User: A single tyrosine sits among the loops of a site on the cysteine hydrolase from Erysipelotrichales. What does a nanobody need to bind there?

Target sequence: MKTNLNNMNQILFVVDMVNGFCKEGAMADQSIMHIVKPIQELCEKIKPENRYFIADTHGVNDIEFTAFPQHCVKGEVESEVIDELKPYIQTPIIEKNSTNAFHAMKDHPALKDSEIDAYIITGCCSDICVLQFALTLKTYLNAQNIDKKVIVPKNAIETYNAPGHDAKQMNEVSYNLMKAAGIIVVDELN

Starting nanobody: QVQLVESGGGSVQAGGSLRLSCAASGYTFSIAFMGWFRQAPGKEREGVAALKFFGGKIYYADSVKGRFTVSLDNAKNTVYLQMNSLKPEDTALYYCAAVRRSITNWELAEKYDYWGQGTQVTVSA

Co-folded model of the target and the binder:
Amino acid sequence: MKTNLNNMNQILFVVDMVNGFCKEGAMADQSIMHIVKPIQELCEKIKPENRYFIADTHGVNDIEFTAFPQHCVKGEVESEVIDELKPYIQTPIIEKNSTNAFHAMKDHPALKDSEIDAYIITGCCSDICVLQFALTLKTYLNAQNIDKKVIVPKNAIETYNAPGHDAKQMNEVSYNLMKAAGIIVVDELN
Amino acid sequence: QVQLVESGGGSVQAGGSLRLSCAASGYTFSIAFMGWFRQAPGKEREGVAALKFFGGKIYYADSVKGRFTVSLDNAKNTVYLQMNSLKPEDTALYYCAAVRRSITNWELAEKYDYWGQGTQVTVSA
Repeated sequence: MKTNLNNMNQILFVVDMVNGFCKEGAMADQSIMHIVKPIQELCEKIKPENRYFIADTHGVNDIEFTAFPQHCVKGEVESEVIDELKPYIQTPIIEKNSTNAFHAMKDHPALKDSEIDAYIITGCCSDICVLQFALTLKTYLNAQNIDKKVIVPKNAIETYNAPGHDAKQMNEVSYNLMKAAGIIVVDELN
Repeated sequence: QVQLVESGGGSVQAGGSLRLSCAASGYTFSIAFMGWFRQAPGKEREGVAALKFFGGKIYYADSVKGRFTVSLDNAKNTVYLQMNSLKPEDTALYYCAAVRRSITNWELAEKYDYWGQGTQVTVSA
């Protein structure tokens, strides 16, 4: 299903499109790169001041590494947004050291702007950082009785393949969980 | 904080097969690479095969390609090395290794932080 962006004031979140997930490193899966083109097209339709890039950024001894390989260490190439998306960065990058960006931005002005009708969430990984942020943002809006939409375009999110983790299957699980939470999950946005 | 235990070593005649196991425990979700290394008497430890977990890429030394296969039982946190068409030159002490960070040289032993005790493989002519 295609949804028209021209009828809403939107914020675009681009989650974890960093070298450490897309190109090189312990947690990289280059198959994720297919979502770059859809994300670029969305960036071109959203006001530069309404585009926010979120980057996984860790210290070398972060506790999260008990559950994930060391990745995206601050100041190293893995933590940088991929070159293909750097031209679209016009706001300060939101750095996070956990899989849920909401913890890094719960007081961020983007979440408090009364002029915003919808939040669009893109990036990786569908079943981890994207899912956690989307669900938490949606439930935050519910708890505040704020009538704004959370929208996830399937063609602009992706996850990795690994033993015991099938990307296609995990994408489908993520779509279903987000739909069940009242998130608008569409094939693409125009 | 990762422990590795190898098993499955033994003696076999040339042309035979063995399957090595490497059971991991501890911070197993944080493992990035698991590799198999071997060391023959008087030689340096050399990379045999490795598995990169994210993306699922498997690497093999040229000397074992087509004969050795890496697989994983994720439920048991166990990586296997299936060794077919064994040759006397495959005789070595075989080690399992792991690392919890990015590496670019899967075959270099110094890149791995966690090691098992080794299991002996002997291939007789």

Expert: That tyrosine is the target's Tyr160, which meets the binder's CDR2 loop along with target Ala26, Met27 and Pro69. Numbering runs sequentially along each chain and follows no antibody scheme. All structures and binding outcomes here are computed predictions, and none comes from an experiment. Each variant is built on, and compared with, the best design so far, called the reference.

User: In the binder, Phe29 in CDR1 rests on target Ala67, while Ser102 in CDR3 touches target Gly25 and Ala26 and hydrogen-bonds to Glu78 and the Ala26 backbone. What happens with serine in place of Phe29 and asparagine in place of Ser102?

Expert: Predicted binding is stronger, and this variant becomes the reference. Ser29 hydrogen-bonds to the backbone of target Ala67. Asn102 keeps the old contacts except the bond to Glu78, and binder Ala32 leaves target Ala26. A small polar residue may suit the backbone at Ala67, but neither substitution can be credited alone.

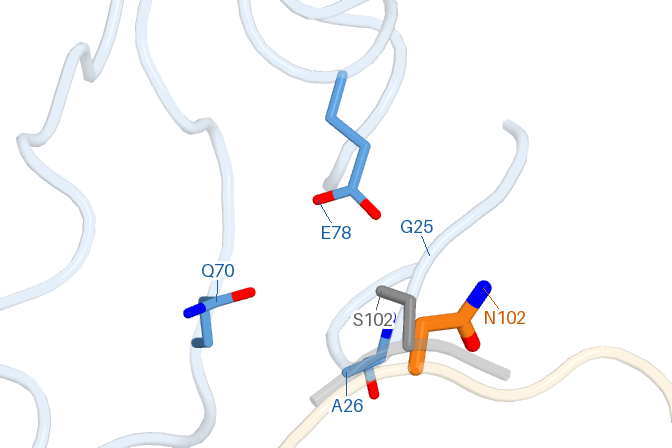
Asparagine (orange) in place of binder Ser102 (gray), with target Gly25, Ala26, Gln70 and Glu78 in blue. In every panel, a dashed line is a polar contact in that particular model; a bond that most other predictions lack is treated as absent in the text.

User: Binder Ser30 lies against target Phe68. What about phenylalanine in place of Ser30?

Expert: Predicted affinity is much lower. The ring touches target Ala67, Phe68 and Pro69, but binder Tyr27, Ser29 and Ala32 lose their respective contacts with target Thr66, the Ala67 backbone and Pro69. The added bulk probably displaces the rest of CDR1.

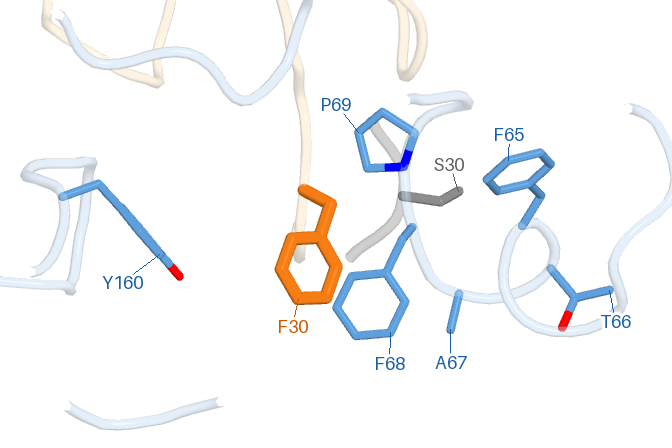
Phenylalanine in place of binder Ser30, with target Thr66, Ala67, Phe68 and Pro69.

User: And phenylalanine in place of Ala32, the CDR1 residue touching target Pro69?

Expert: The predicted effect is strongly negative. No reliable binding arrangement emerges, so there are no contacts to interpret. The space beside Pro69 may be too tight for a ring.

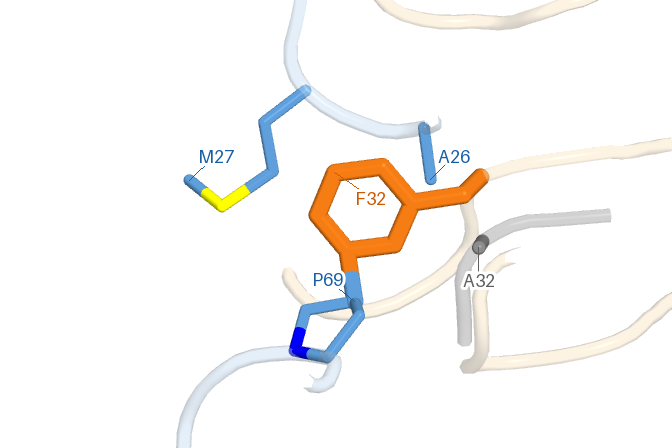
Phenylalanine in place of binder Ala32, with target Ala26, Met27 and Pro69.

User: Phe54 in CDR2 nestles against target Ala26, Met27, Pro69 and Tyr160. What does tyrosine in place of Phe54 do?

Expert: It is predicted to improve binding and is carried forward. Tyrosine touches the same residues, so the contacts do not explain the gain. Possibly its hydroxyl suits the polar edge of this mostly hydrophobic patch while its ring preserves the fit.

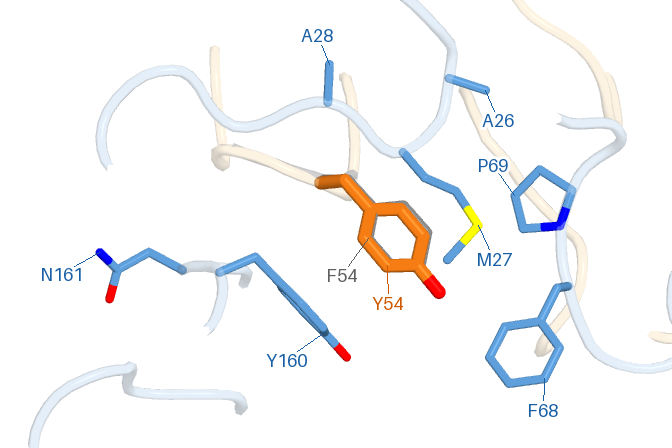
Tyrosine in place of binder Phe54, with target Ala26, Met27, Pro69 and Tyr160.

User: Binder Tyr54 now covers that patch, and its neighbor Gly55 makes a backbone-to-backbone hydrogen bond with target Asn161. What about glutamate in place of Tyr54 with proline in place of Gly55?

Expert: Predicted binding is far weaker, and the nanobody cannot be placed with confidence. Glutamate brings charge to a hydrophobic surface, while proline restricts the backbone and has no amide hydrogen to donate. Either or both could be responsible.

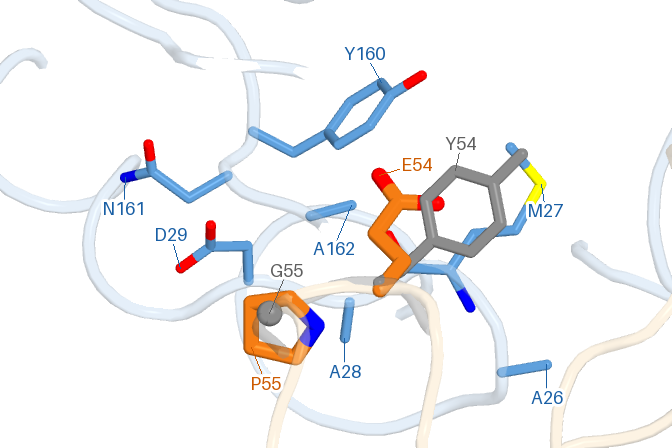
Glutamate and proline in place of binder Tyr54 and Gly55, laid onto the reference pose beside target Met27, Tyr160 and Asn161.

User: How does methionine in place of Tyr54 fare on the same patch?

Expert: Predicted binding is reduced. Methionine reaches target Met27, Ala28 and Tyr160 but misses Ala26 and Pro69, and binder Lys52 loses its hydrogen bonds to the backbone of target Ala26 and Ala28. A flexible chain seems to support this arrangement less well than a flat ring.

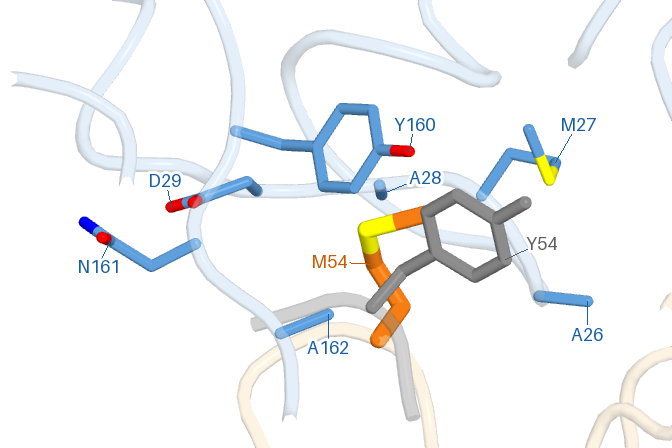
Methionine in place of binder Tyr54, with target Ala26, Met27, Ala28 and Tyr160.

User: And serine in place of Tyr54?

Expert: This is predicted to impair binding severely, and the complex has no dependable geometry. Serine offers a hydroxyl, but probably too little nonpolar surface to cover target Met27 and Tyr160.

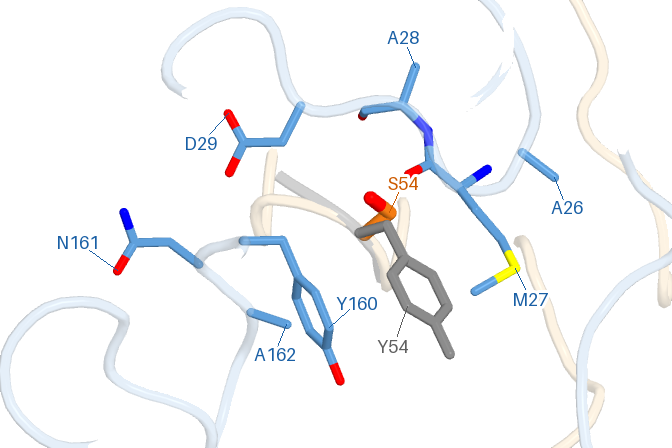
Serine in place of binder Tyr54, laid onto the reference pose beside target Ala26, Met27 and Tyr160.

User: Back in CDR1, against target Phe68, what does methionine in place of Ser30 do?

Expert: Predicted affinity is far lower. Methionine still touches Phe68, but binder Tyr27 leaves target Thr66, and binder Asn102 loses its bond to the target's Ala26 backbone. Taken with the phenylalanine variant, this suggests that position 30 has little room, even for a flexible side chain.

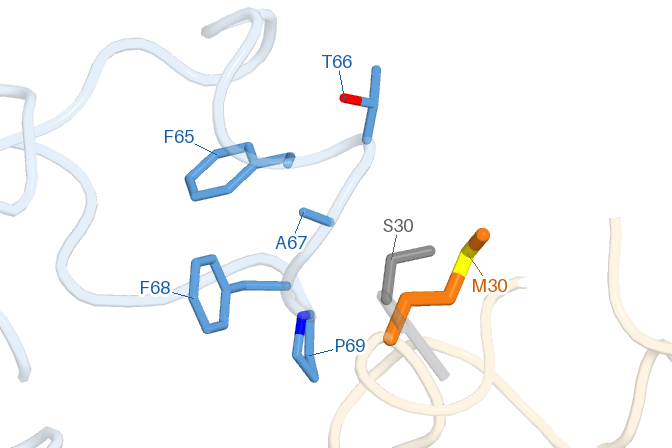
Methionine in place of binder Ser30, with target Thr66, Ala67 and Phe68.

User: Arg100 in CDR3 hydrogen-bonds to the backbone of target Phe65, and its own backbone pairs with that of target Gln70. What about tyrosine in place of Arg100?

Expert: The predicted effect is negative. The Gln70 bond survives, but the Phe65 bond goes, as does binder Tyr27's contact with target Thr66. Binder Ser30 gains bonds to the backbone of target Phe65, Thr66 and Phe68, apparently without compensating. Arginine's long, hydrogen-donating side chain probably suits the backbone carbonyls of this short helix.

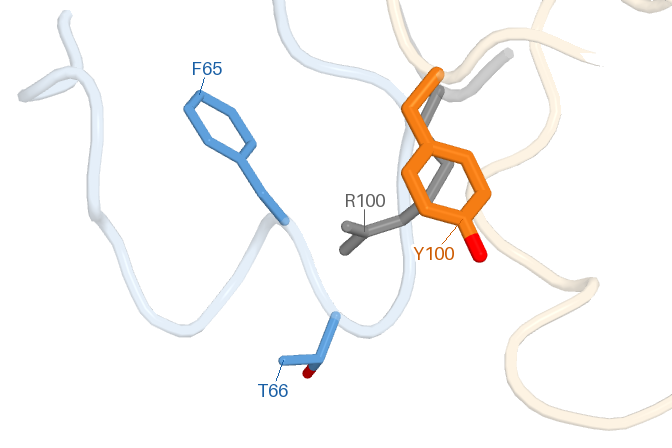
Tyrosine in place of binder Arg100, with target Phe65 and Thr66.

User: Phe53 in CDR2 touches target Ala162 and Pro163, while Tyr54 sits on its patch. What follows from tryptophan in place of Phe53 with phenylalanine in place of Tyr54?

Expert: Predicted binding is essentially unchanged, so the reference stays. Trp53 touches only Pro163, and Phe54 keeps the patch. Binder Ser29 meets target Phe68, and binder Ser30 and Asp73 gain backbone bonds with target Ala67 and Gly164, while binder Arg100 and Asn102 lose their bonds to target Gln70 and Ala26. The substitutions could each be neutral, or they could cancel.

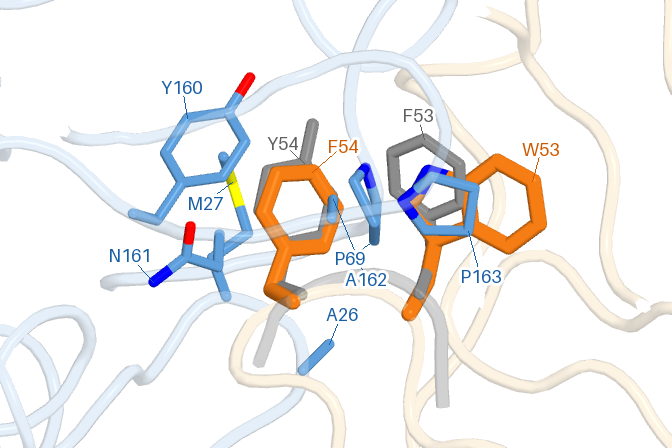
Tryptophan and phenylalanine in place of binder Phe53 and Tyr54, with target Met27, Tyr160, Ala162 and Pro163.

User: What about alanine in place of Tyr54, facing target Ala26, Met27, Pro69 and Tyr160?

Expert: Predicted binding is much weaker, with no trustworthy placement of the nanobody. Like serine, alanine is probably too small to fill the space.

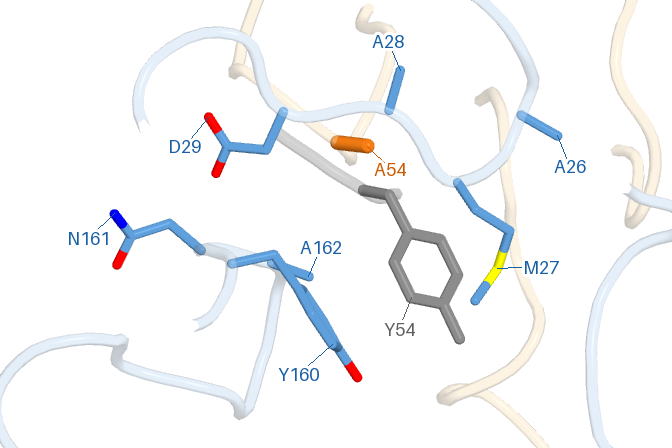
Alanine in place of binder Tyr54, with target Ala26, Met27 and Tyr160.

User: And valine in place of Tyr54, on that same surface?

Expert: Predicted affinity is about the same, and the reference keeps tyrosine. Valine touches only target Met27 and Tyr160, and binder Lys52 and Asn102 both lose their bonds to the target's Ala26 backbone. The contacts do not explain this tolerance, though a compact hydrophobic group may cover the core of the patch adequately.

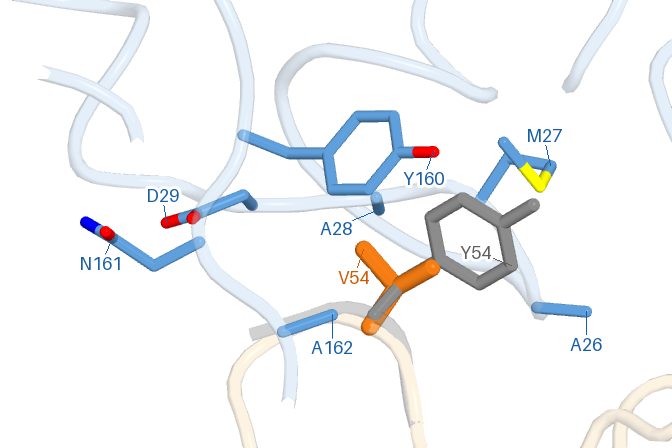
Valine in place of binder Tyr54, with target Ala26, Met27 and Tyr160.

User: How does leucine in place of Tyr54 do there?

Expert: Predicted binding is greatly reduced. Leucine contacts target Met27, Asp29 and Tyr160. Binder Lys52 loses its bonds to target Ala26 and Ala28, and binder Asn102 its bond to Ala26. Hydrophobicity alone seems insufficient: leucine and methionine both cost Lys52 the Ala28 bond that valine spares, so shape probably matters.

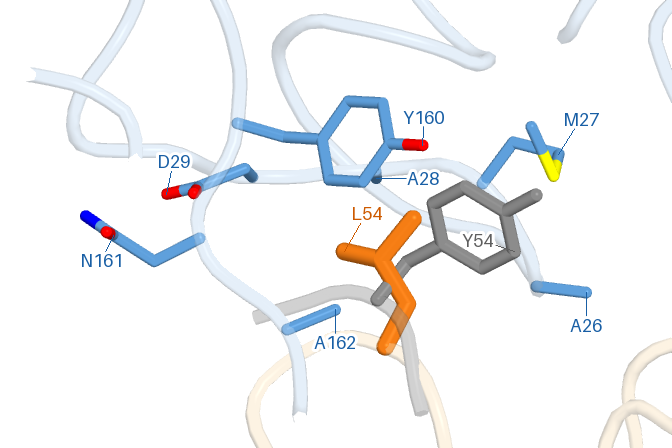
Leucine in place of binder Tyr54, with target Met27, Ala28, Asp29 and Tyr160.

User: Binder Ser29 touches target Ala67 and hydrogen-bonds to its backbone. What about threonine in place of Ser29?

Expert: The predicted effect is roughly neutral, and serine stays. Threonine makes the same contacts, presumably because it retains the hydroxyl and its extra methyl group adds little.

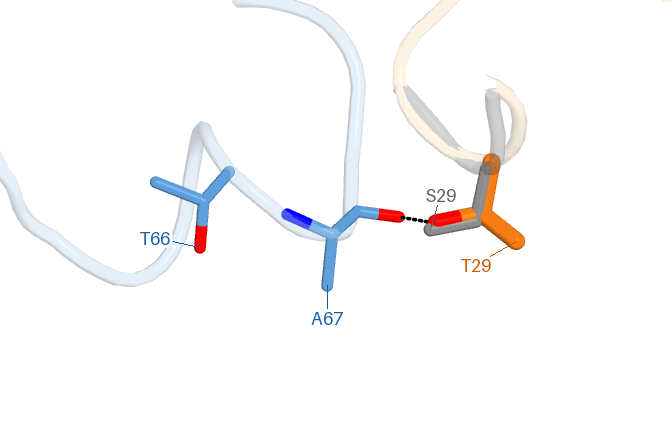
Threonine in place of binder Ser29, with target Thr66 and Ala67.

User: What does tryptophan in place of Phe53 do alone, where the old ring touches target Ala162 and Pro163?

Expert: Predicted affinity is higher, making this the new reference. Trp53 lies on Pro163, and the binder's framework residue Leu72 picks up Ala162. Binder Ser29 meets target Phe68 and binder Ser30 pairs with the backbone of target Ala67, although binder Arg100 and Asn102 lose their bonds to target Gln70 and Ala26. A broad aromatic face suits proline and may reseat the binder favorably. In the earlier pairing, phenylalanine at position 54 probably offsets this gain.

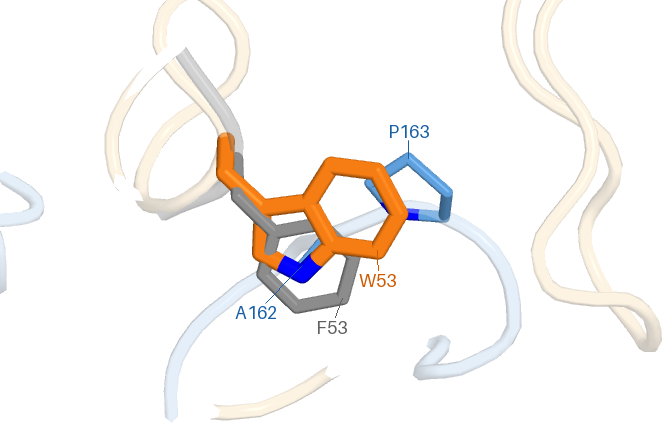
Tryptophan in place of binder Phe53, with target Ala162 and Pro163.

User: With Trp53 present, binder Tyr54 still touches target Ala26, Met27, Pro69 and Tyr160. What does valine in place of Tyr54 do now?

Expert: Here predicted binding is weaker. Valine again reaches only Met27 and Tyr160, and binder Ser29 and Leu72 lose their new contacts with target Phe68 and Ala162. The seating that comes with Trp53 may depend on a ring next door, so tolerance in one background need not transfer to another.

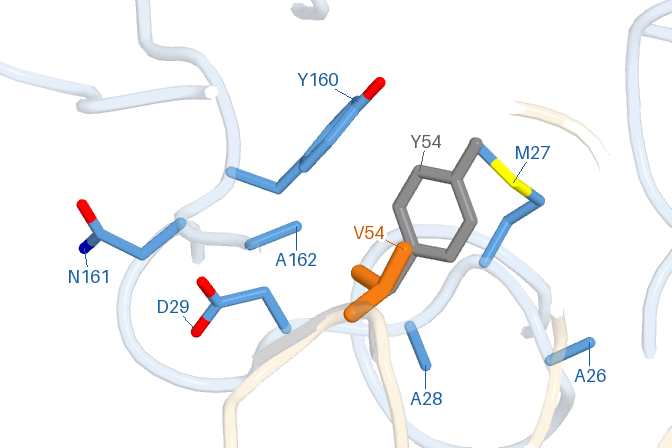
Valine in place of binder Tyr54, with target Met27, Tyr160 and Ala162.

User: Binder Tyr27 rests on target Thr66. Binder Lys52 touches target Ala26 and hydrogen-bonds to the backbone of Gly25, Ala26 and Ala28. What about phenylalanine in place of Tyr27 with arginine in place of Lys52?

Expert: Together they are predicted to impair binding. Phe27 only grazes Thr66, and Arg52 bonds to Gly25 and Ala28 but loses Ala26, though binder Ser29 gains a bond to the target's Ala67 backbone. Lysine's compact ammonium group may fit the cluster of carbonyls better, but the two effects cannot be separated.

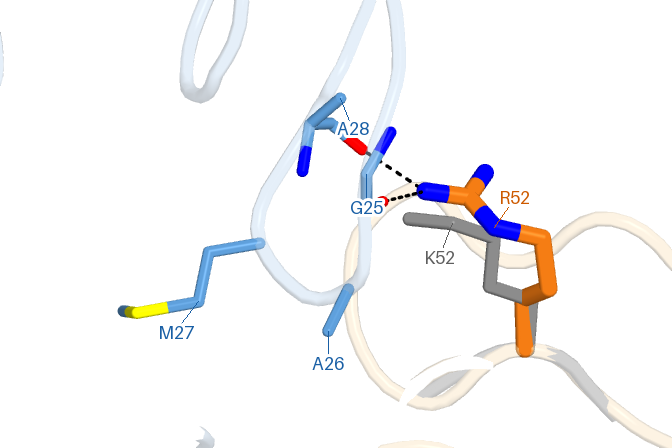
Arginine in place of binder Lys52, with target Gly25, Ala26, Met27 and Ala28.

User: Binder Lys52 holds that same loop, and Arg100 now bonds to the backbone of target Phe65 and Thr66. What about aspartate in place of Lys52 with methionine in place of Arg100?

Expert: The predicted effect is sharply negative, and no convincing complex emerges. Neither new side chain can donate hydrogen bonds to carbonyls, and aspartate may repel them, though each substitution's share is unknown.

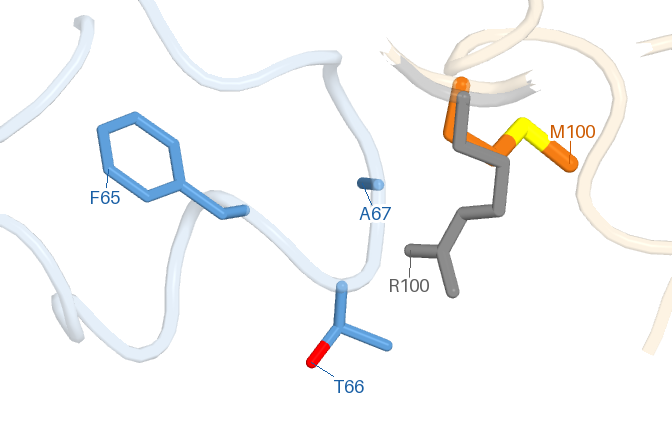
Methionine in place of binder Arg100, laid onto the reference pose beside target Phe65, Thr66 and Ala67.

User: Which design comes out best overall?

Expert: It has serine in place of Phe29, tryptophan in place of Phe53, tyrosine in place of Phe54 and asparagine in place of Ser102. Its predicted binding is far stronger than the starting nanobody's, and its interface is modelled with confidence.

Final nanobody: QVQLVESGGGSVQAGGSLRLSCAASGYTSSIAFMGWFRQAPGKEREGVAALKWYGGKIYYADSVKGRFTVSLDNAKNTVYLQMNSLKPEDTALYYCAAVRRNITNWELAEKYDYWGQGTQVTVSA

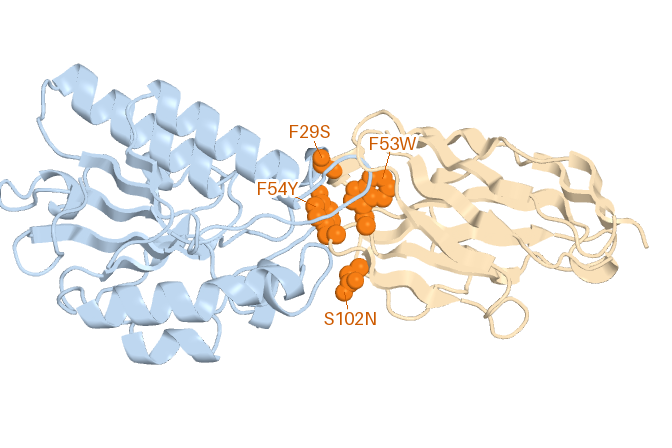
The whole final complex, with the target in pale blue, the binder in pale orange and the side chains that differ from the start as orange spheres.

User: So what does this target want from a binder?

Expert: The predictions favor an aromatic pair in CDR2: Trp53 on target Pro163, and Tyr54 across target Ala26, Met27, Pro69 and Tyr160. Around that pair, they favor hydrogen bonds to the target's backbone. Binder Lys52 serves the target's Gly25 loop, although it is changed only alongside other residues, and binder Arg100 serves target Phe65 and Thr66. The binder's own backbone joins in, with Gly55 bonding to target Asn161 and framework Asp73 and Lys76 to target Gly164. In CDR1, the favored side chains are small: serine or threonine at 29, serine at 30 and alanine at 32.

The predictions argue against bulk at binder positions 30 and 32, and against removing the positively charged donors at 52 and 100. At 54 they disfavor alanine, serine, leucine and methionine, as well as glutamate combined with proline at 55. Valine there holds up beside Phe53 but not beside Trp53, leaving tyrosine as the favored choice.